# Mutating a nanobody against a Mov34/MPN/PAD-1 family protein

The target is a Mov34/MPN/PAD-1 family protein from *Pontibacillus halophilus*.

Target sequence: MVDHCKEVKPLEGCGLLFGKGEVITTVIPMVNENHSPVSFSIRSEALEAVMKERMVRGEQWLGVFHSHPTAPAIPSETDRLMMDDESLCYIIVSLALRQPDVRGYVTEGSQLVPARITLQPKESLS

Starting nanobody, numbered sequentially: EVQLVESGGGLVQAGDSLRLSCTASGRIFAGYELAWFRQAPGKEREFVSVIRWYNGRTDYADSVRGRFSISADSAKNTVYLQMNSLKPEDTAVYYCAVHEIWSPRLNTKPEDVDHWGQGTQVTVSS

Computed backbone of the complex, before any changes:
């Protein structure tokens, strides 16, 4: 997750989060189709391929992550407008400082609120 | 390449109901969104309703919320717009549309549509 976001700077990195229940066990980096430092989107064919592969392994799509190459791990105005799907959790990775800052959010009543999100990777994905 | 064919338009009286259909040819990937837009004479094409293919998440323009209902039949590659309590201001050419890029927020902008249908006329007389 962090390594992917560093590799694509100054563009916004993004990807999918899979696991079981409230635990993220699999992180899958994706190409940001917006090619933007401030927003992201994902090719729908690529999304489907990943969803099908993880479903065969008994995993659920839990959320998405994106990076802030130069801003803190706090939702921007664009993030607050765009991240309105209550079925997903959202991880923001800030690369503004030497040590990456990783923070989780969920949507409640049309607002992004901080959430405790558990990351327990079973296998490294590269 | 997706092609869209609308049907079900016609002339009705105020208070009537009408159901539009849009059948898609070609592959519909999970992250695709199918939508209805409409254009009255002398006006810009405006958003009516959208449905996300993989999870059935929907949205509606405020002017139709509570009166119109969008649904999908994945076995038939078909999206429906059930229009109840029709008003003369609902008179327009109704267009089926598809957006092929996934992002967290549902697309409601006509400039982001990837493919348009040919349109079907709906006329509501008083």
């Amino acid at each position: 997750m962090v390594d992917h976001c560093k590799e694509v700077k100054p563009l916004e990195g993004c990807g999918l989060l899979f696991g079981k229940g409230e635990v993220i066990t699999t992180v899958i980096p994706m190409v940001n189709e917006n090619h933007s430092p401030v927003s992201f989107s994902i090719r729908s064919e690529a999304l489907e391929a990943v969803m099908k592969e993880r479903m065969v392994r008994g995993e659920q799509w839990l959320g998405v992550f994106h990076s802030h190459p130069t801003a803190p791990a706090i939702p921007s105005e664009t993030d607050r407008l765009m991240m309105d799907d209550e079925s997903l959790c959202y991880i923001i990775v800030s690369l503004a400082l030497r040590q990456p800052d990783v923070r989780g959010y969920v949507t409640e009543g049309s607002q992004l609120v901080p959430a405790r999100i558990t990351l327990q990777p079973k296998e490294s994905l590269s | 390449e997706v092609q869209l064919v609308e049907s079900g338009g016609g002339l009705v009286q105020a208070g009537d109901s009408l159901r539009l259909s849009c059948t898609a040819s070609g592959r519909i990937f999970a992250g695709y969104e199918l939508a209805w837009f409409r254009q009255a004479p002398g006006k810009e094409r405006e958003f009516v309703s959208v449905i996300r293919w993989y999870n059935g998440r929907t949205d509606y323009a405020d002017s139709v919320r509570g009166r119109f209902s969008i649904s999908a039949d994945s076995a038939k590659n078909t999206v429906y717009l059930q229009m109840n309590s029709l008003k003369p201001e609902d008179t327009a050419v109704y267009y089926c549309a598809v957006h092929e890029i996934w992002s967290p927020r549902l697309n409601t902008k006509p400039e982001d549509v990837d493919h348009w249908g040919q349109g079907t006329q709906v006329t509501v007389s008083s």

All structures and binding outcomes here are computational predictions, and none has been measured.

## 1. G31->S

In the binder's CDR1, G31 hydrogen-bonds through its backbone to target S44. The G31->S variant is predicted to lose affinity. Serine hydrogen-bonds to S44 and touches target L47, but binder F29, A30 and Y54 each lose a contact, suggesting that a side chain here displaces its neighbours.

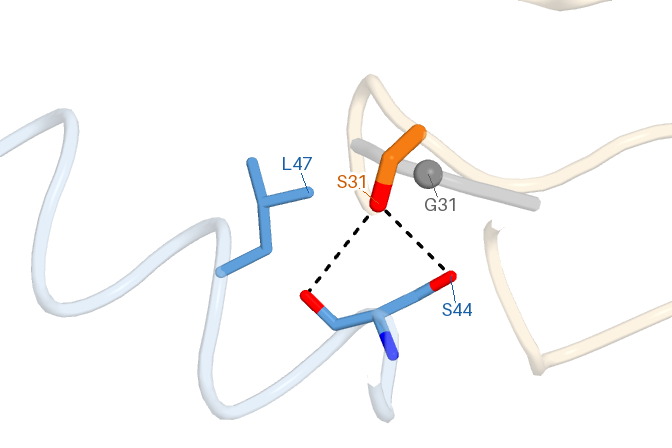
G31->S beside target S44 and L47, with the old residue gray, the new one orange and the target blue. Here and below, any dashes link polar atoms that lie close in one sampled model; the text follows the consensus of the predictions, so the two can differ.

## 2. F29->K/R52->H

F29 in CDR1 rests on target helix residues S44, E45 and E48, while R52 in CDR2 forms a salt bridge with target D85. The double mutant is expected to bind far more loosely than the parent sequence. No reliable pose emerges, so the loss of the aromatic ring, the salt bridge or both may be responsible.

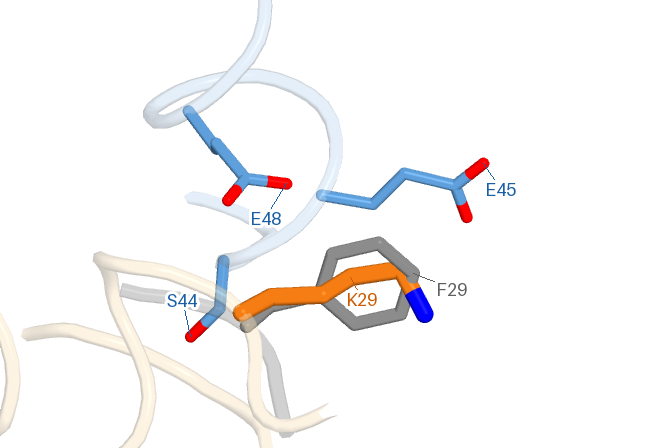
F29->K with target S44, E45 and E48.

## 3. R57->N

R57 in CDR2 packs against target loop residues D84 and D85 and forms salt bridges with both. Upon R57->N, the complex is predicted to form less readily. Asparagine offers only a hydrogen bond to D85, probably a poor substitute for a long, positive side chain beside two carboxylates.

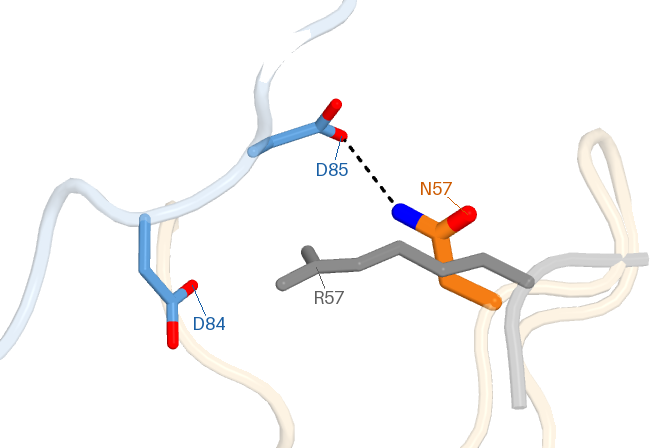
R57->N with target D84 and D85.

## 4. I101->K

I101 in CDR3 lies against target S41 and R43. The prediction for I101->K is a gain in affinity, and this becomes the parent sequence. Lysine instead contacts target E33. No salt bridge appears, but a positive charge plausibly suits this acidic neighbour.

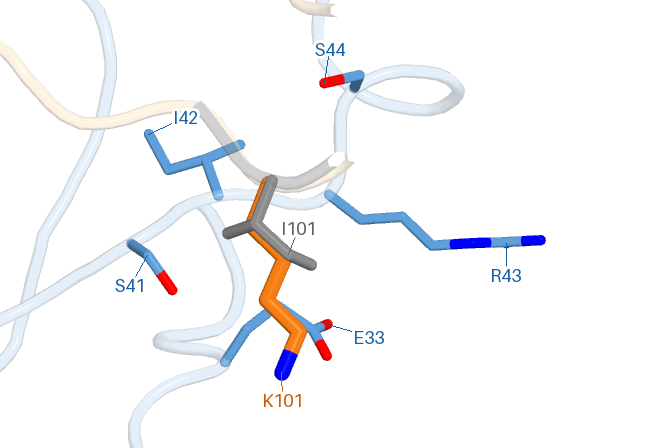
I101->K with target E33, S41, I42, R43 and S44.

## 5. R52->K/S103->V

Binder R52 pairs with target D85, and S103 in CDR3 only grazes target F40, S41 and M82. This variant is predicted to lose affinity. Valine settles against S41 and M82, but K52 finds no stable partner. Lysine may lack the reach of arginine, although the two mutations cannot be separated.

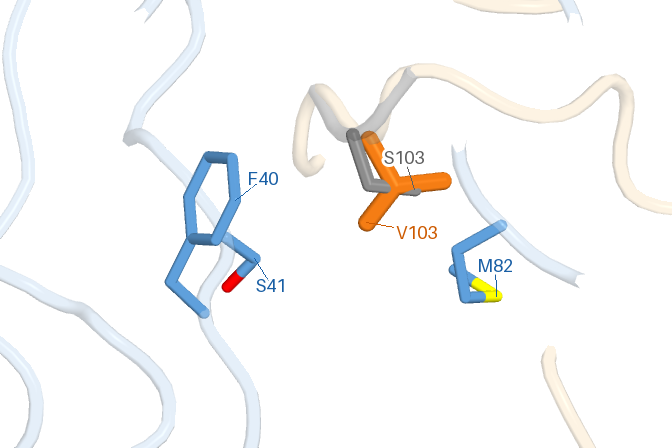
S103->V with target F40, S41 and M82.

## 6. R57->Y/P104->V

Binder R57 bridges target D84 and D85, while P104 in CDR3 packs against target F40, M83 and Y90. Modelled binding is looser than for the parent sequence. Tyrosine merely rests on D85, valine exchanges F40 for M82, and binder R52 loses its salt bridge. Lost charge pairing is a likely contributor.

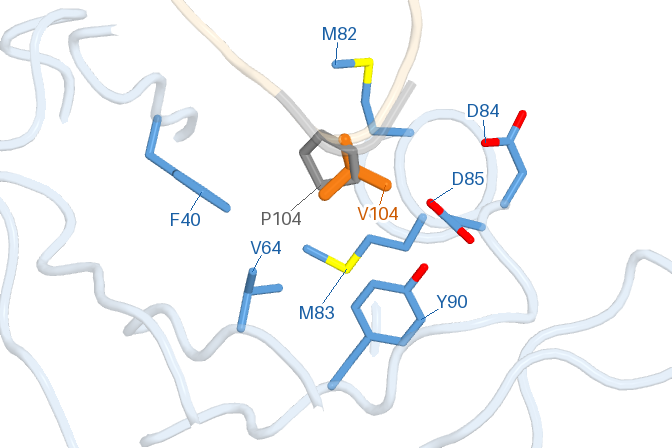
P104->V with target F40, V64, M82, M83, D84, D85 and Y90.

## 7. F29->L/P104->Q

Binder F29 covers target S44, E45 and E48, and P104 meets target F40, M83 and Y90. With both replaced, the complex is predicted to form much less readily. Leucine retains the helix contacts, whereas glutamine touches F40 and M82 but leaves M83 and Y90. Binder A30 and R105 also lose packing. A flexible, polar residue may fit proline's hydrophobic site poorly, though leucine could share the blame.

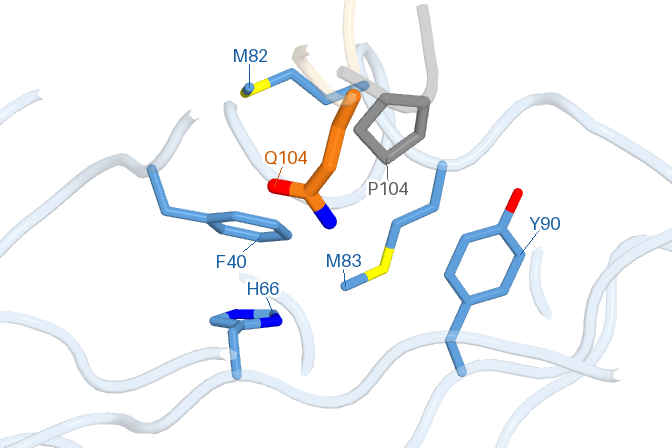
P104->Q with target F40, H66, M82, M83 and Y90.

## 8. Y54->S

Y54 in CDR2 packs against target M51 and W61. The expected result of Y54->S is a loss of affinity. Serine makes no lasting contact, and binder W102 gives up packing on target I42 while gaining a hydrogen bond to S44. Serine is probably too small to cover this hydrophobic patch.

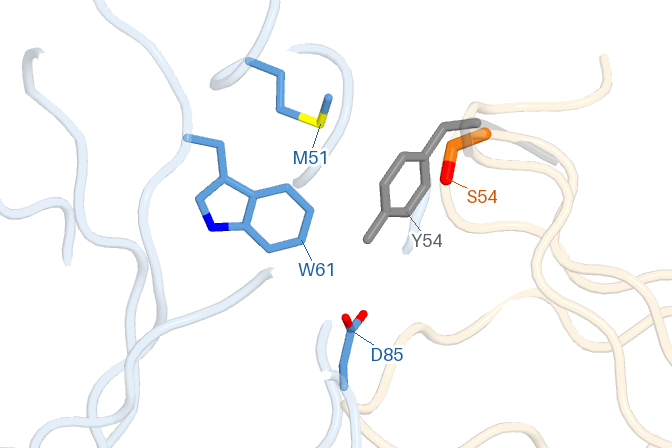
Y54->S with target M51, W61 and D85.

## 9. R52->D/R105->Y

Binder R52 pairs with target D85. R105 in CDR3 pairs with target D84 and hydrogen-bonds to the backbone of L81 and M82. The variant is predicted to lose much of its affinity, and no dependable pose is found. Removing two positive charges and adding a negative one probably conflicts with this acidic loop.

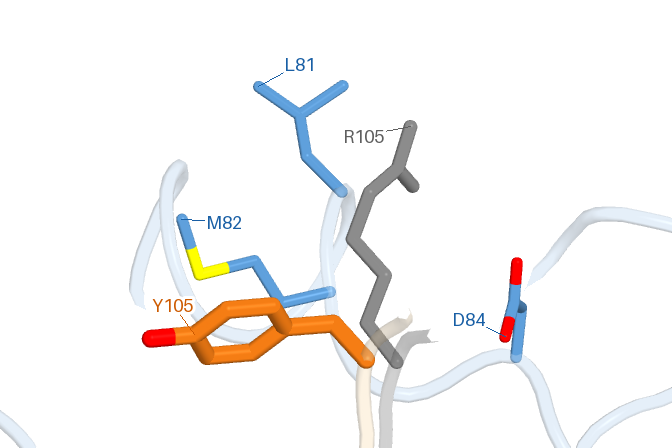
R105->Y with target L81, M82 and D84.

## 10. H99->F/S103->T

In CDR3, H99 has no persistent target contact, and S103 brushes target F40, S41 and M82. The pair is predicted to bind more tightly and is carried into the parent sequence. Threonine packs against S41 and M82, as valine did in round 5, while F99 stays out of contact. A branched side chain may fill position 103 better, but an indirect effect of F99 is also possible.

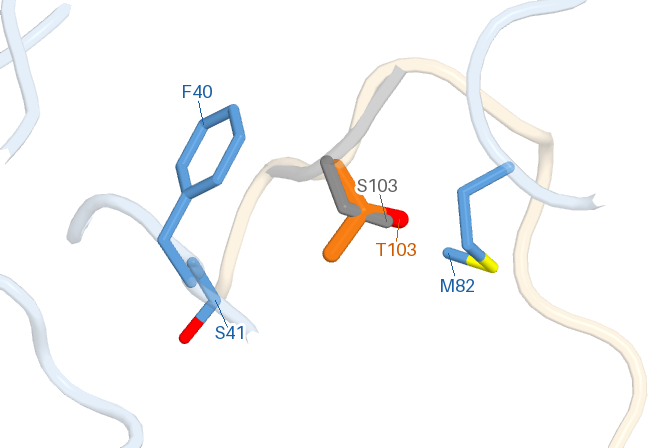
S103->T with target F40, S41 and M82.

## 11. F29->Y/K109->D

Binder F29 lies on target S44, E45 and E48, whereas K109 in CDR3 has no regular partner. The modelled complex forms about as readily as before, and the parent sequence is retained. Tyrosine preserves the packing and hydrogen-bonds to E45, D109 remains uninvolved, and binder R105 regains a salt bridge to target D84. These added bonds bring no evident net benefit.

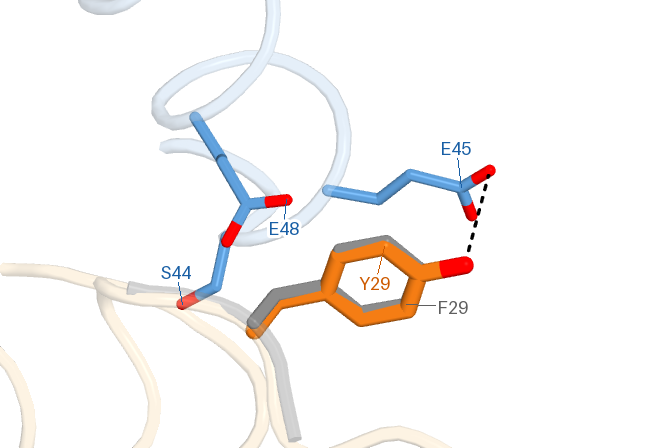
F29->Y with target S44, E45 and E48.

## 12. F29->L/Y54->Q

Binder F29 contacts target S44, E45 and E48, and Y54 contacts target M51 and W61. The prediction is a large loss of affinity. Leucine misses S44, glutamine makes no stable contact, and binder A30 and P104 lose packing on target E48 and Y90, respectively. Round 8 implicates the loss of Y54, but both leucine variants fare very poorly, so both rings may matter.

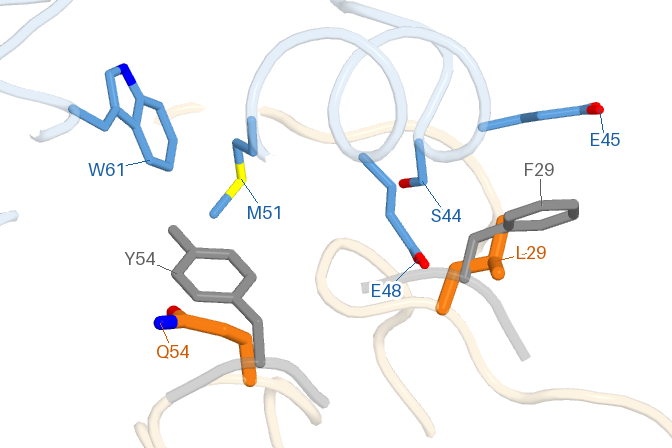
F29->L/Y54->Q with target S44, E45, E48, M51 and W61.

## 13. G31->R/E100->D

Both G31 in CDR1 and E100 in CDR3 hydrogen-bond through their backbones to target S44. This variant is predicted to lose affinity. Those bonds survive, and salt bridges form from R31 to target E45 and from R105 to target D84. However, binder R27 loses its salt bridge to target E48, and F29 and A30 lose contacts. As in round 1, a side chain at 31 seems to disturb CDR1, although D100 may contribute.

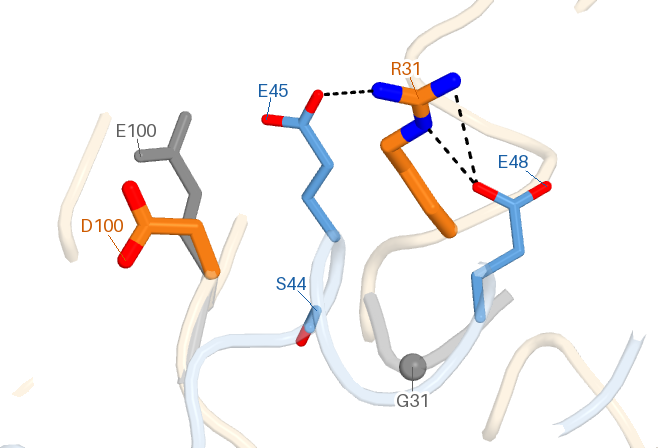
G31->R/E100->D with target S44, E45 and E48, the old binder superimposed on the new pose.

## 14. R57->V/K101->R

Binder R57 pairs with target D84 and D85, and K101 touches target E33. Predicted binding is far looser than for the parent sequence. R101 hydrogen-bonds to the E33 backbone and reaches target S41, but V57 loses contact and binder P104 leaves target Y90. Given round 3, the missing salt bridges are the likelier cause.

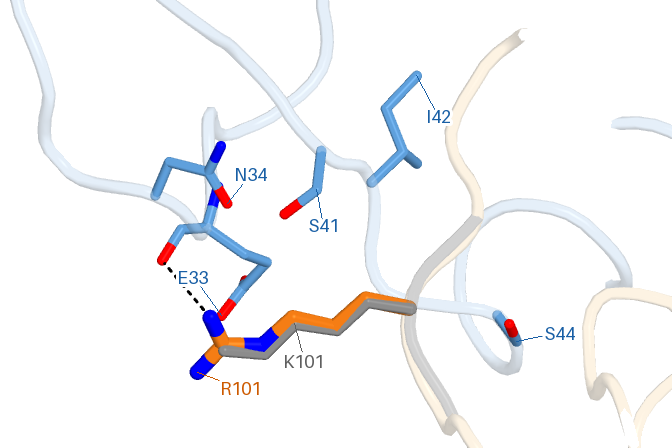
K101->R with target E33, N34, S41, I42 and S44.

## 15. Y32->D/N107->G

Y32 in CDR1 packs on target S44 and hydrogen-bonds to it through the backbone, while N107 in CDR3 makes no sustained contact. With these mutations the complex is predicted to form more readily, and both are kept. Aspartate hydrogen-bonds to S44, G31 loses its bond there, and G107 stays out of contact. The contacts do not clearly explain the gain, which could come from either mutation.

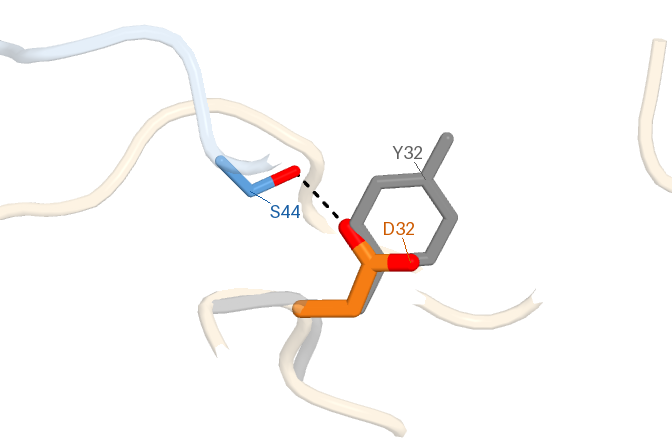
Y32->D with target S44.

## What the predictions favor

The best design carries Y32->D/H99->F/I101->K/S103->T/N107->G and is predicted to bind far better than the starting nanobody, with a confidently modelled interface.

Final sequence: EVQLVESGGGLVQAGDSLRLSCTASGRIFAGDELAWFRQAPGKEREFVSVIRWYNGRTDYADSVRGRFSISADSAKNTVYLQMNSLKPEDTAVYYCAVFEKWTPRLGTKPEDVDHWGQGTQVTVSS

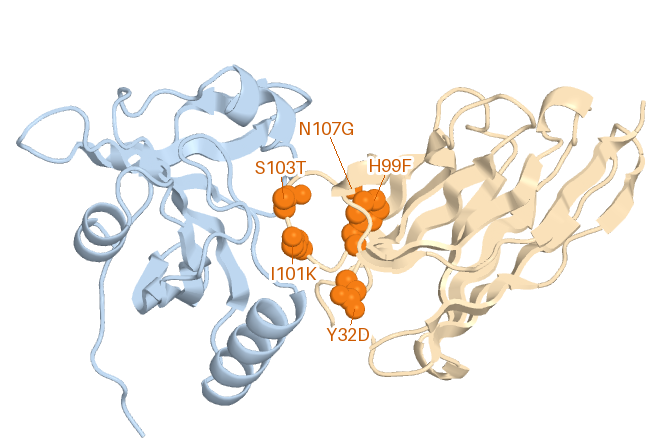
The final complex, with the target pale blue, the binder pale orange and side chains that differ from the start as orange spheres.

The predictions favor arginines at binder positions 52, 57 and 105, facing target D84 and D85. Every variant replacing one fares worse, although only position 57 is tested alone. Lysine is preferred to isoleucine at 101, beside target E33.

The target's hydrophobic surfaces favor binder Y54 against M51 and W61, and probably P104 against F40, M83 and Y90. Binder W102, never mutated, appears central, packing on target I42, L47, W61, V64 and L88. Threonine at 103 fits against target S41 and M82, though its benefit is not isolated.

Along the target helix bearing S44, E45 and E48, the models favor an aromatic ring at binder position 29 and glycine at 31, and accommodate aspartate at 32. They argue against removing positive charge near the acidic loop, shrinking the aromatic contacts, or adding a bond at the expense of neighbouring contacts.